# Fitting a nanobody to a DUF4258 domain-containing protein

The target is a DUF4258 domain-containing protein from Euryarchaeota: MKDEGKKIEFTSHAEEKLGRLKEIGVTRRKILKTVRNPDKTVDGRYGRKIAQTLLREDIILRVVYEETEEKITIVTVYPGKRRRYE

The starting binder is a 126-residue nanobody: QVQLVETGGGLVQPGGSLRLSCTASGFTSGFDYMRWVRQAPGKGLEWLSGILTDGGFTTYADSVKGRFTISRDNAKNTLYLQMNSLQPDDTAVYFCAAEVFDDDEHPDEYHDEYYWGQGTQVTVSS

Structure prediction before any mutation:
């Protein structure tokens, strides 16, 4: 599993969200794991993708990102109620 | 306009208890995440506890775990903090904060709605 060498960057907005949400389990490590091995990935707006994973029993983490050949950019993150996004 | 108002602060002796409330007023669509934060004299902000309003998930800072309990009355859009076994170093201004999670993926805008209350003073002194 060594083909994950693509650079991952965070927008300033995503960094701000990390600072506010880390106490509920939304950490840099969790975000990176989610992008690399999501439970589900859906298309977002404007060519973005949304990686999803379970955060708690009824809460999912949604990671909105853009991907080019060279890098992945984390645009924003937020938890959501599982049923809303199933 | 949305405003958060904290109440329930005051002077209490060591070992005492207080219950703080945070009530939203104004036009609101409901909050997804609410938290309590405090600022002791001459110090920075300290996060204490948070609650996800749609699932009841709660979390606590180690400094208050076991002594403080966060809860929410969903029908009243009111956040509570029950504080037990208060000590002098719990003296601080206590703030409520609330957030509506932005799930709009607009590339040119950030649409977070994030609100702070004005704070309520808690003083623990003999």
């Amino acid at each position: 599993m060594k083909d994950e060498g693509k650079k991952i960057e965070f927008t300033s907005h995503a960094e701000e969200k990390l600072g506010r949400l880390k106490e509920i389990g939304v950490t840099r490590r969790k975000i990176l794991k989610t992008v690399r091995n999501p439970d589900k990935t859906v298309d977002g707006r404007y060519g973005r993708k949304i990686a999803q994973t379970l955060l708690r029993e009824d809460i999912i983490l949604r990671v909105v990102y853009e991907e080019t050949e060279e890098k992945i950019t984390i645009v924003t993150v937020y938890p959501g109620k599982r049923r809303r996004y199933e | 306009q949305v405003q958060l108002v904290e109440t329930g602060g005051g002077l209490v002796q060591p070992g005492g208890s207080l219950r703080l409330s945070c009530t939203a007023s104004g036009f609101t669509s409901g909050f997804d995440y609410m938290r309590w934060v405090r600022q002791a004299p001459g110090k920075g902000l300290e996060w204490l506890s948070g609650i996800l309003t749609d699932g009841g998930f709660t979390t606590y800072a180690d400094s208050v775990k076991g002594r403080f309990t966060i809860s929410r009355d969903n029908a009243k859009n009111t956040l509570y903090l029950q504080m037990n076994s208060l000590q002098p170093d719990d003296t601080a201004v206590y703030f409520c904060a609330a957030e509506v999670f932005d799930d709009d993926e607009h590339p040119d805008e950030y649409h977070d709605e994030y609100y702070w209350g004005q704070g309520t003073q808690v003083t623990v002194s003999s």

Residues are numbered sequentially along each chain, not by an antibody scheme. All structures and mutation effects here are computed rather than measured.

The site spans a helical face of the target (H13, K17, R20, E23, I24) and neighboring strands and loops (including G44 to R48, R56 to I59 and V75 to K81). At the start, binder Y33 and R35 in CDR1 join framework W47 around target E23. CDR2 lies against target I24 and R56, while CDR3 stretches from the helix across the strands.

Each trial mutates the parent sequence, meaning the best design so far.

## CDR2 beside target R56

Is the F57Y variant worse at binding the target than the parent sequence?

Prediction: No, it is about equivalent. Binder F57 rests against target I24 and R56. Tyrosine's hydroxyl allows a hydrogen bond to R56, but the I24 contact goes, and binder Y33 and R35 lose polar links to target E23. These changes may cancel, and the parent sequence stays.

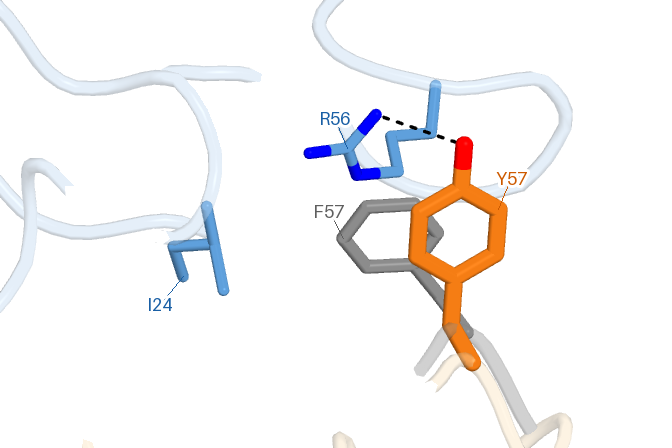
F57Y beside target I24 and R56, with the old side chain gray, the new one orange and target residues blue. Here and below, any dashes link polar atoms that lie close in one sampled model; the text goes by what most predictions agree on, which may be fewer bonds.

## CDR3 across the strands and helix

Are H106Q and P107Y together expected to enhance or reduce affinity?

Prediction: Neither. Both original residues lean on target Y46. Glutamine finds no lasting partner, and tyrosine only grazes target G44, I50 and V64. The Y46 contacts therefore seem dispensable here. Neither mutation is kept.

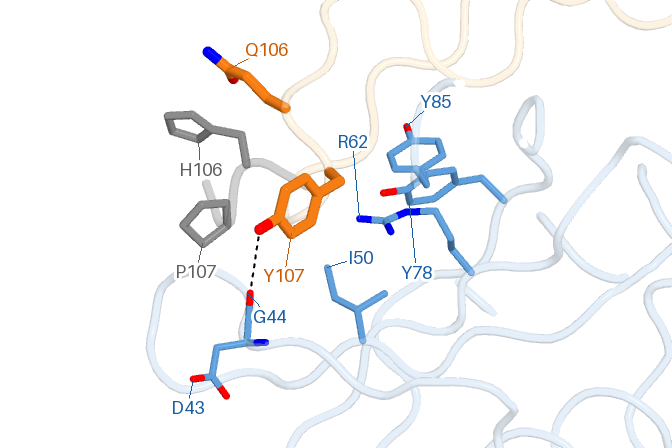
H106Q and P107Y near target D43, G44, I50, R62, Y78 and Y85, with the old binder overlaid on the new pose.

Does F101W with P107G weaken or strengthen the association?

Prediction: It does neither. Binder F101 touches target L21, Y78 and P79; in a shifted pose, tryptophan meets I24, I59 and P79. Glycine gives up proline's contact with target Y46, while binder D108 gains a salt bridge to target R45. The pair is set aside with its separate effects unresolved.

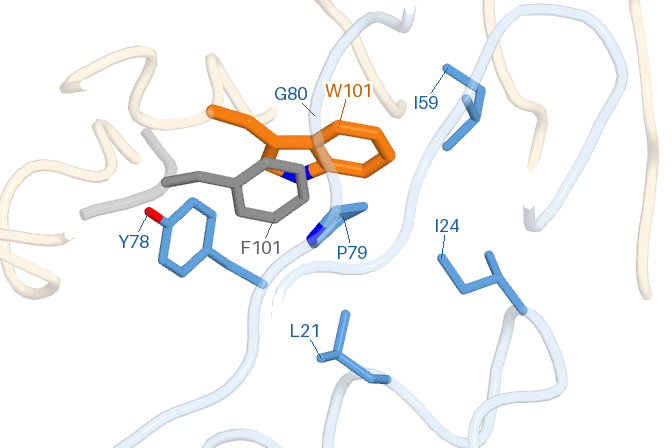
F101W among target L21, I24, I59, Y78, P79 and G80.

Is binding better after Y110L, or not?

Prediction: Not better; essentially unchanged. The tyrosine ring lies against target H13, whereas leucine sits against target T76. One contact appears to substitute for the other, and Y110 stays.

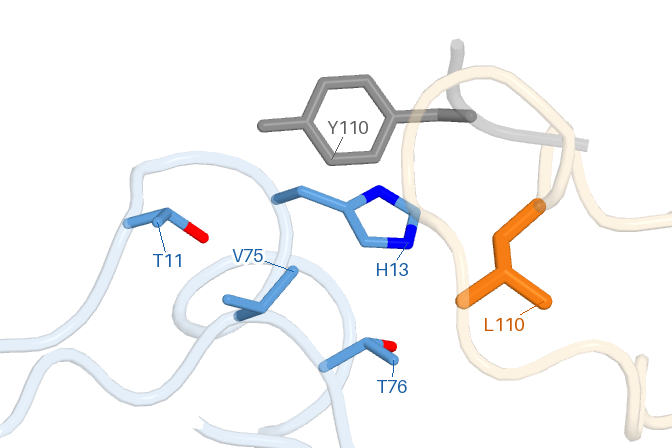
Y110L near target T11, H13, V75 and T76.

Is F101L a gain or a loss for binding?

Prediction: Seemingly a loss. The variant cannot be placed reliably on the target, so its contacts are unknown. Leucine may be too small to cover the hydrophobic patch of target L21, Y78 and P79 as phenylalanine does. It is discarded.

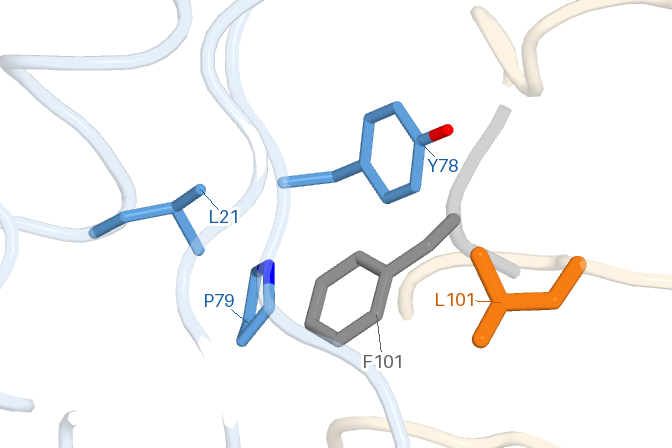
F101L overlaid on the earlier pose, with target L21, Y78 and P79.

Briefly, what does Y110A do to binding?

Prediction: It has no appreciable effect. Alanine loses the ring's contact with target H13 and gains nothing steady in return, suggesting that this side chain contributes little in the starting design. The parent sequence is retained.

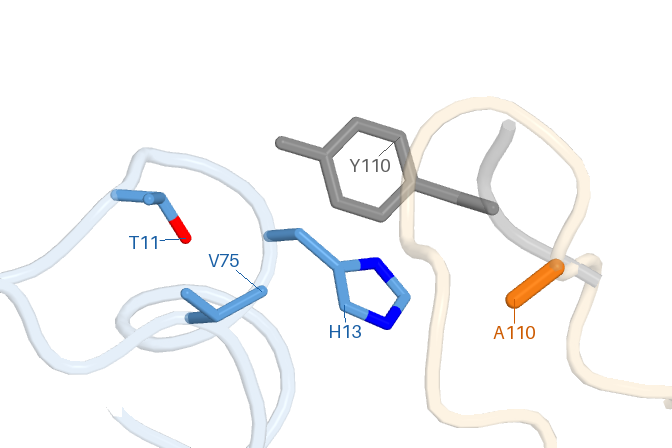
Y110A near target T11, H13 and V75.

## CDR2 and the surface around target I59

Is the variant with G55W and F57Y worse at binding than the parent sequence?

Prediction: No, it is better. Binder G55 has no stable contact, but tryptophan spreads over target D58, I59, P79, G80 and K81 and hydrogen-bonds to the D58 backbone. Its indole offers both a broad nonpolar face and an NH donor. Binder Y57 keeps phenylalanine's contacts, reaches target I59 and hydrogen-bonds to target R56.

Since F57Y alone is neutral, W55 probably drives the gain, perhaps with help from Y57. Both enter the parent sequence.

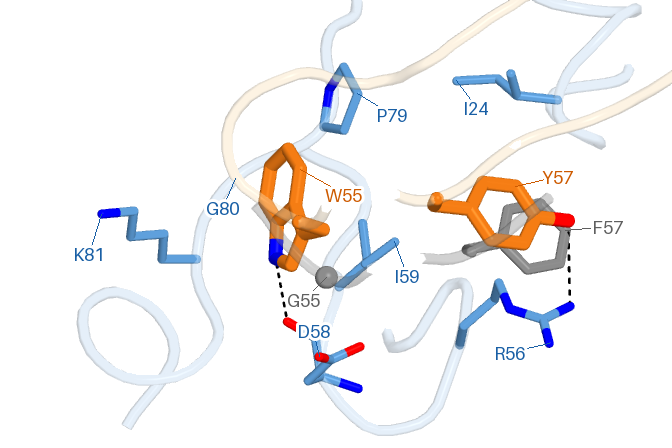
G55W and F57Y with target I24, R56, D58, I59, P79, G80 and K81.

## Acidic and aromatic side chains of CDR3

Are E99D and E105A together expected to be affinity-enhancing or affinity-reducing?

Prediction: Reducing. The shorter aspartate keeps the salt bridge to target R20 but no longer nestles against it. Position 105 only skims the target before and after. Binder Y33, R35 and W47 also lose their polar bonds to target E23, which may explain the decline. Neither mutation can be blamed alone, and both are dropped.

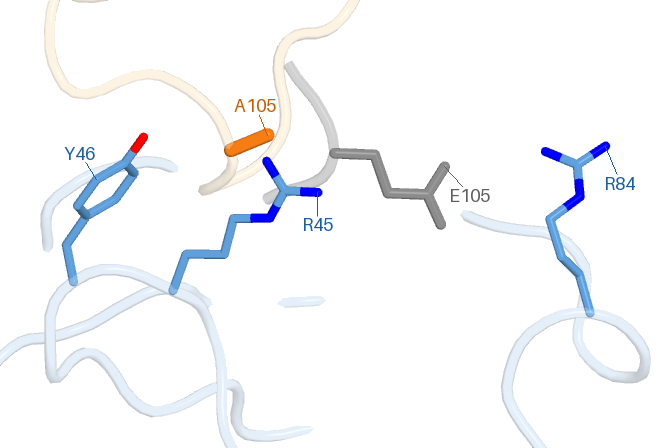
E105A near target R45, Y46 and R84.

Does F101W by itself weaken or strengthen the association?

Prediction: It strengthens it. The larger ring keeps target P79 and trades L21 and Y78 for K17 and I24, plausibly filling the space between helix and strand better. Target R20 gains a hydrogen bond from binder Y114 and loses its salt bridge to binder D112.

W101 is carried forward. Its earlier neutral trial includes P107G and lacks the CDR2 mutations, and either difference could matter.

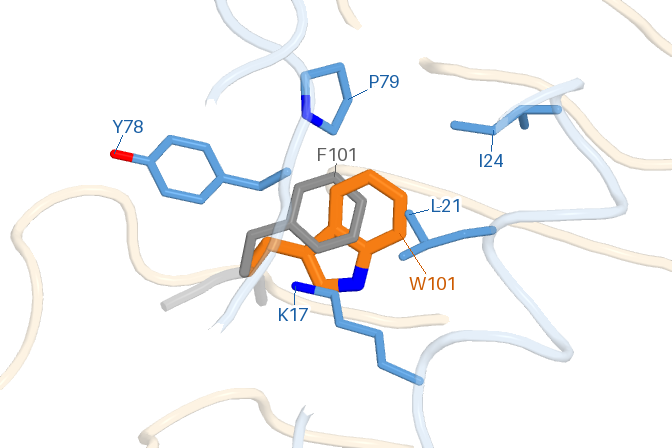
F101W among target K17, L21, I24, Y78 and P79.

Is binding better after E109Y, or not?

Prediction: Not better; about the same. Neither side chain engages the target steadily, which probably explains the tolerance. Binder E105 picks up contacts with target G44 and R45 without evident benefit, and E109 stays.

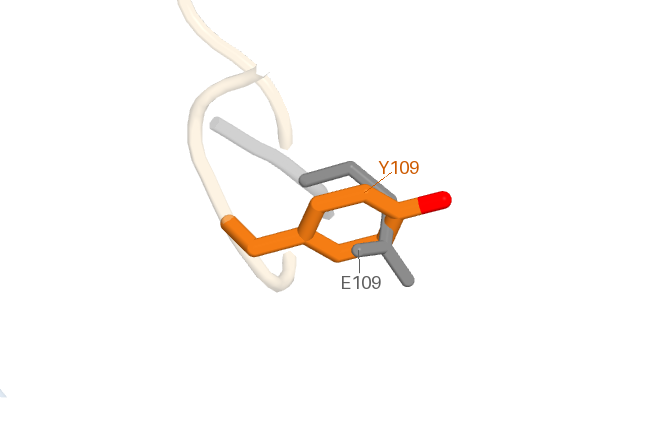
E109Y, with no target residue close enough to draw.

## Around target E23, I24 and Y78

Would you call L52G with D103G a gain or a loss for binding?

Prediction: Seemingly a large loss. In CDR2, glycine removes leucine's hydrophobic contact with target I24. In CDR3, D103 exchanges its contacts with target Y78, R84 and Y85 for a backbone hydrogen bond to Y78. The binder shifts, and its W55 lets go of target D58. Lost packing and looser loops could both contribute, but the trial cannot separate the mutations. Neither is kept.

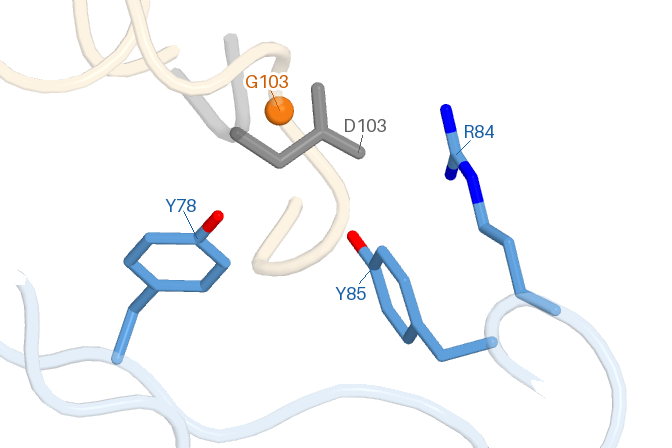
D103G beside target Y78, R84 and Y85.

In brief, how does Y33R affect binding?

Prediction: It impairs it greatly. In CDR1, tyrosine hydrogen-bonds to target E23 while lying against E23 and I24. Arginine forms a salt bridge with E23 and bonds to the target R20 backbone, but the ring's packing disappears, as does binder T59's bond to the E23 backbone. Complementary charge apparently cannot replace that fit, so Y33 remains.

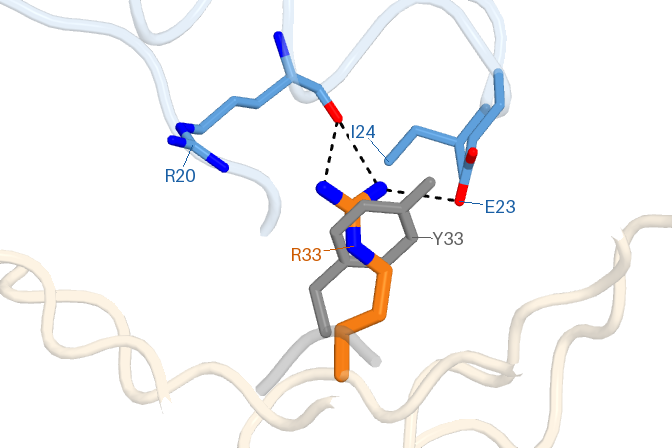
Y33R beside target R20, E23 and I24.

Is the variant with D103F and Y110L worse at binding than the parent sequence?

Prediction: No, it is roughly equivalent. Phenylalanine stays against target Y78 but gives up aspartate's salt bridge to target R84 and hydrogen bond to target Y85. Leucine preserves tyrosine's contacts with target H13 and V75 and adds T76. The polar bonds of D103 look replaceable, though the pair is not adopted.

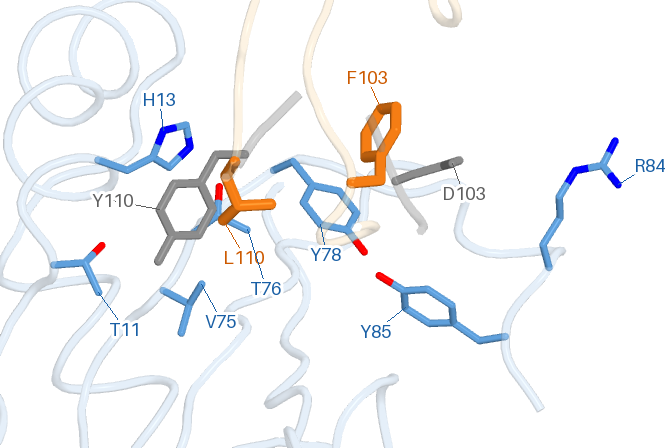
D103F and Y110L with target T11, H13, V75, T76, Y78, R84 and Y85.

Is D103M expected to enhance or reduce affinity?

Prediction: It enhances it. Methionine also keeps target Y78 while losing the bonds to R84 and Y85, and binder Y110 gains contact with target T76. A flexible nonpolar chain may fit against Y78 better than a charged group or rigid ring. The contacts alone do not distinguish it from phenylalanine, whose trial also includes Y110L. M103 joins the parent sequence.

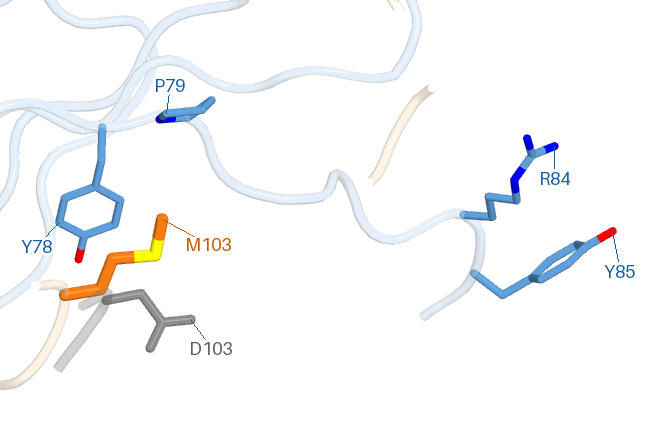
D103M beside target Y78, P79, R84 and Y85.

## From target R56 back to the helix

Does Y57D weaken or strengthen the association?

Prediction: It weakens it sharply. Aspartate makes a salt bridge to target R56, but loses the ring's packing against R56 and I59. Nearby in CDR2, binder W55 loses its hold on target D58. The tyrosine may help seat this loop, and it is retained.

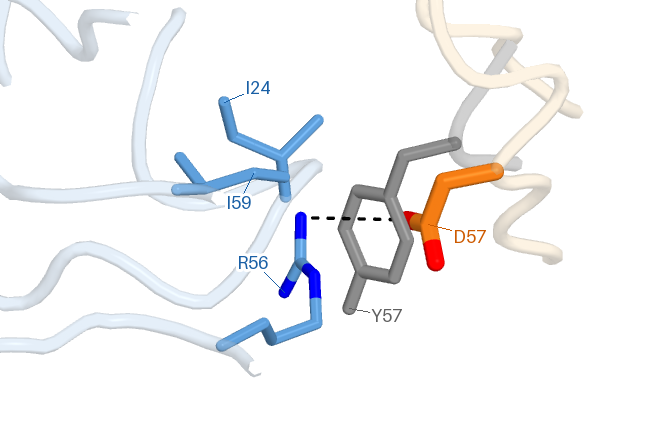
Y57D near target I24, R56 and I59.

Is binding better after Y57I and Y110D, or not?

Prediction: Not; it is much worse. Isoleucine meets target E23 and I24 instead of R56 and I59. Aspartate at 110 abandons target H13, V75 and T76. The pose moves, and binder Y33 loses target E23 and I24. Either mutation could be responsible, and both are discarded.

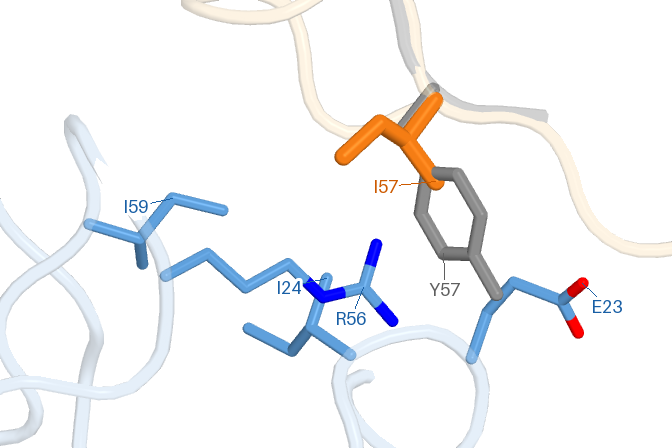
Y57I near target E23, I24, R56 and I59, with the old binder overlaid on the new pose.

Is Y33N with D102T a gain or a loss for binding?

Prediction: Seemingly a heavy loss. The short asparagine keeps none of tyrosine's contacts with target E23 and I24, while CDR3 position 102 merely brushes target Y78 either way. Losing Y33 is a plausible cause, consistent with Y33R, but D102T is not tested alone. The parent sequence stands.

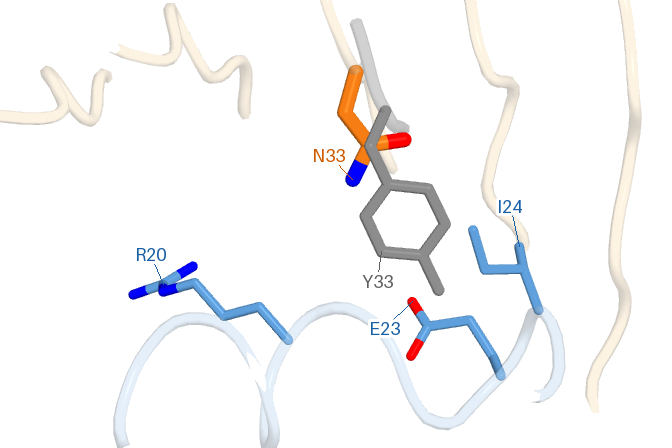
Y33N beside target R20, E23 and I24.

## The whole interface

The best design carries G55W, F57Y, F101W and D103M. Its interface is modelled with confidence, and it is predicted to bind far better than the start.

Its sequence is: QVQLVETGGGLVQPGGSLRLSCTASGFTSGFDYMRWVRQAPGKGLEWLSGILTDWGYTTYADSVKGRFTISRDNAKNTLYLQMNSLQPDDTAVYFCAAEVWDMDEHPDEYHDEYYWGQGTQVTVSS

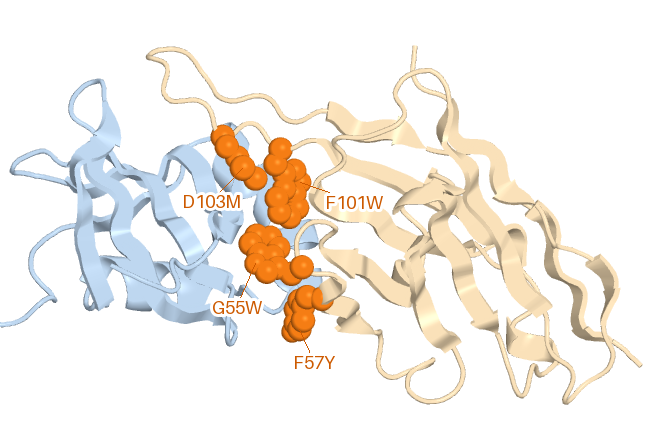
The final complex, with the target pale blue, the binder pale orange and side chains that differ from the start as orange spheres.

The predictions favor broad aromatic coverage of the target surface around I24, I59 and P79. That means tryptophan at binder positions 55 and 101, and tyrosines at 33 and 57 that combine packing with hydrogen bonds to target E23 and R56. Against target Y78, they favor methionine at binder position 103.

They also support keeping binder L52 on target I24, binder E99 on target R20, and binder R35, W47 and T59 around target E23, although none is tested alone. Binder positions 106, 107 and 109 tolerate the substitutions tried, and 110 accepts leucine or alanine in the starting design.

The predictions argue against shrinking position 101 to leucine, placing glycines at both 52 and 103, or trading the ring at 33 or 57 for a charged side chain, even one that forms a salt bridge.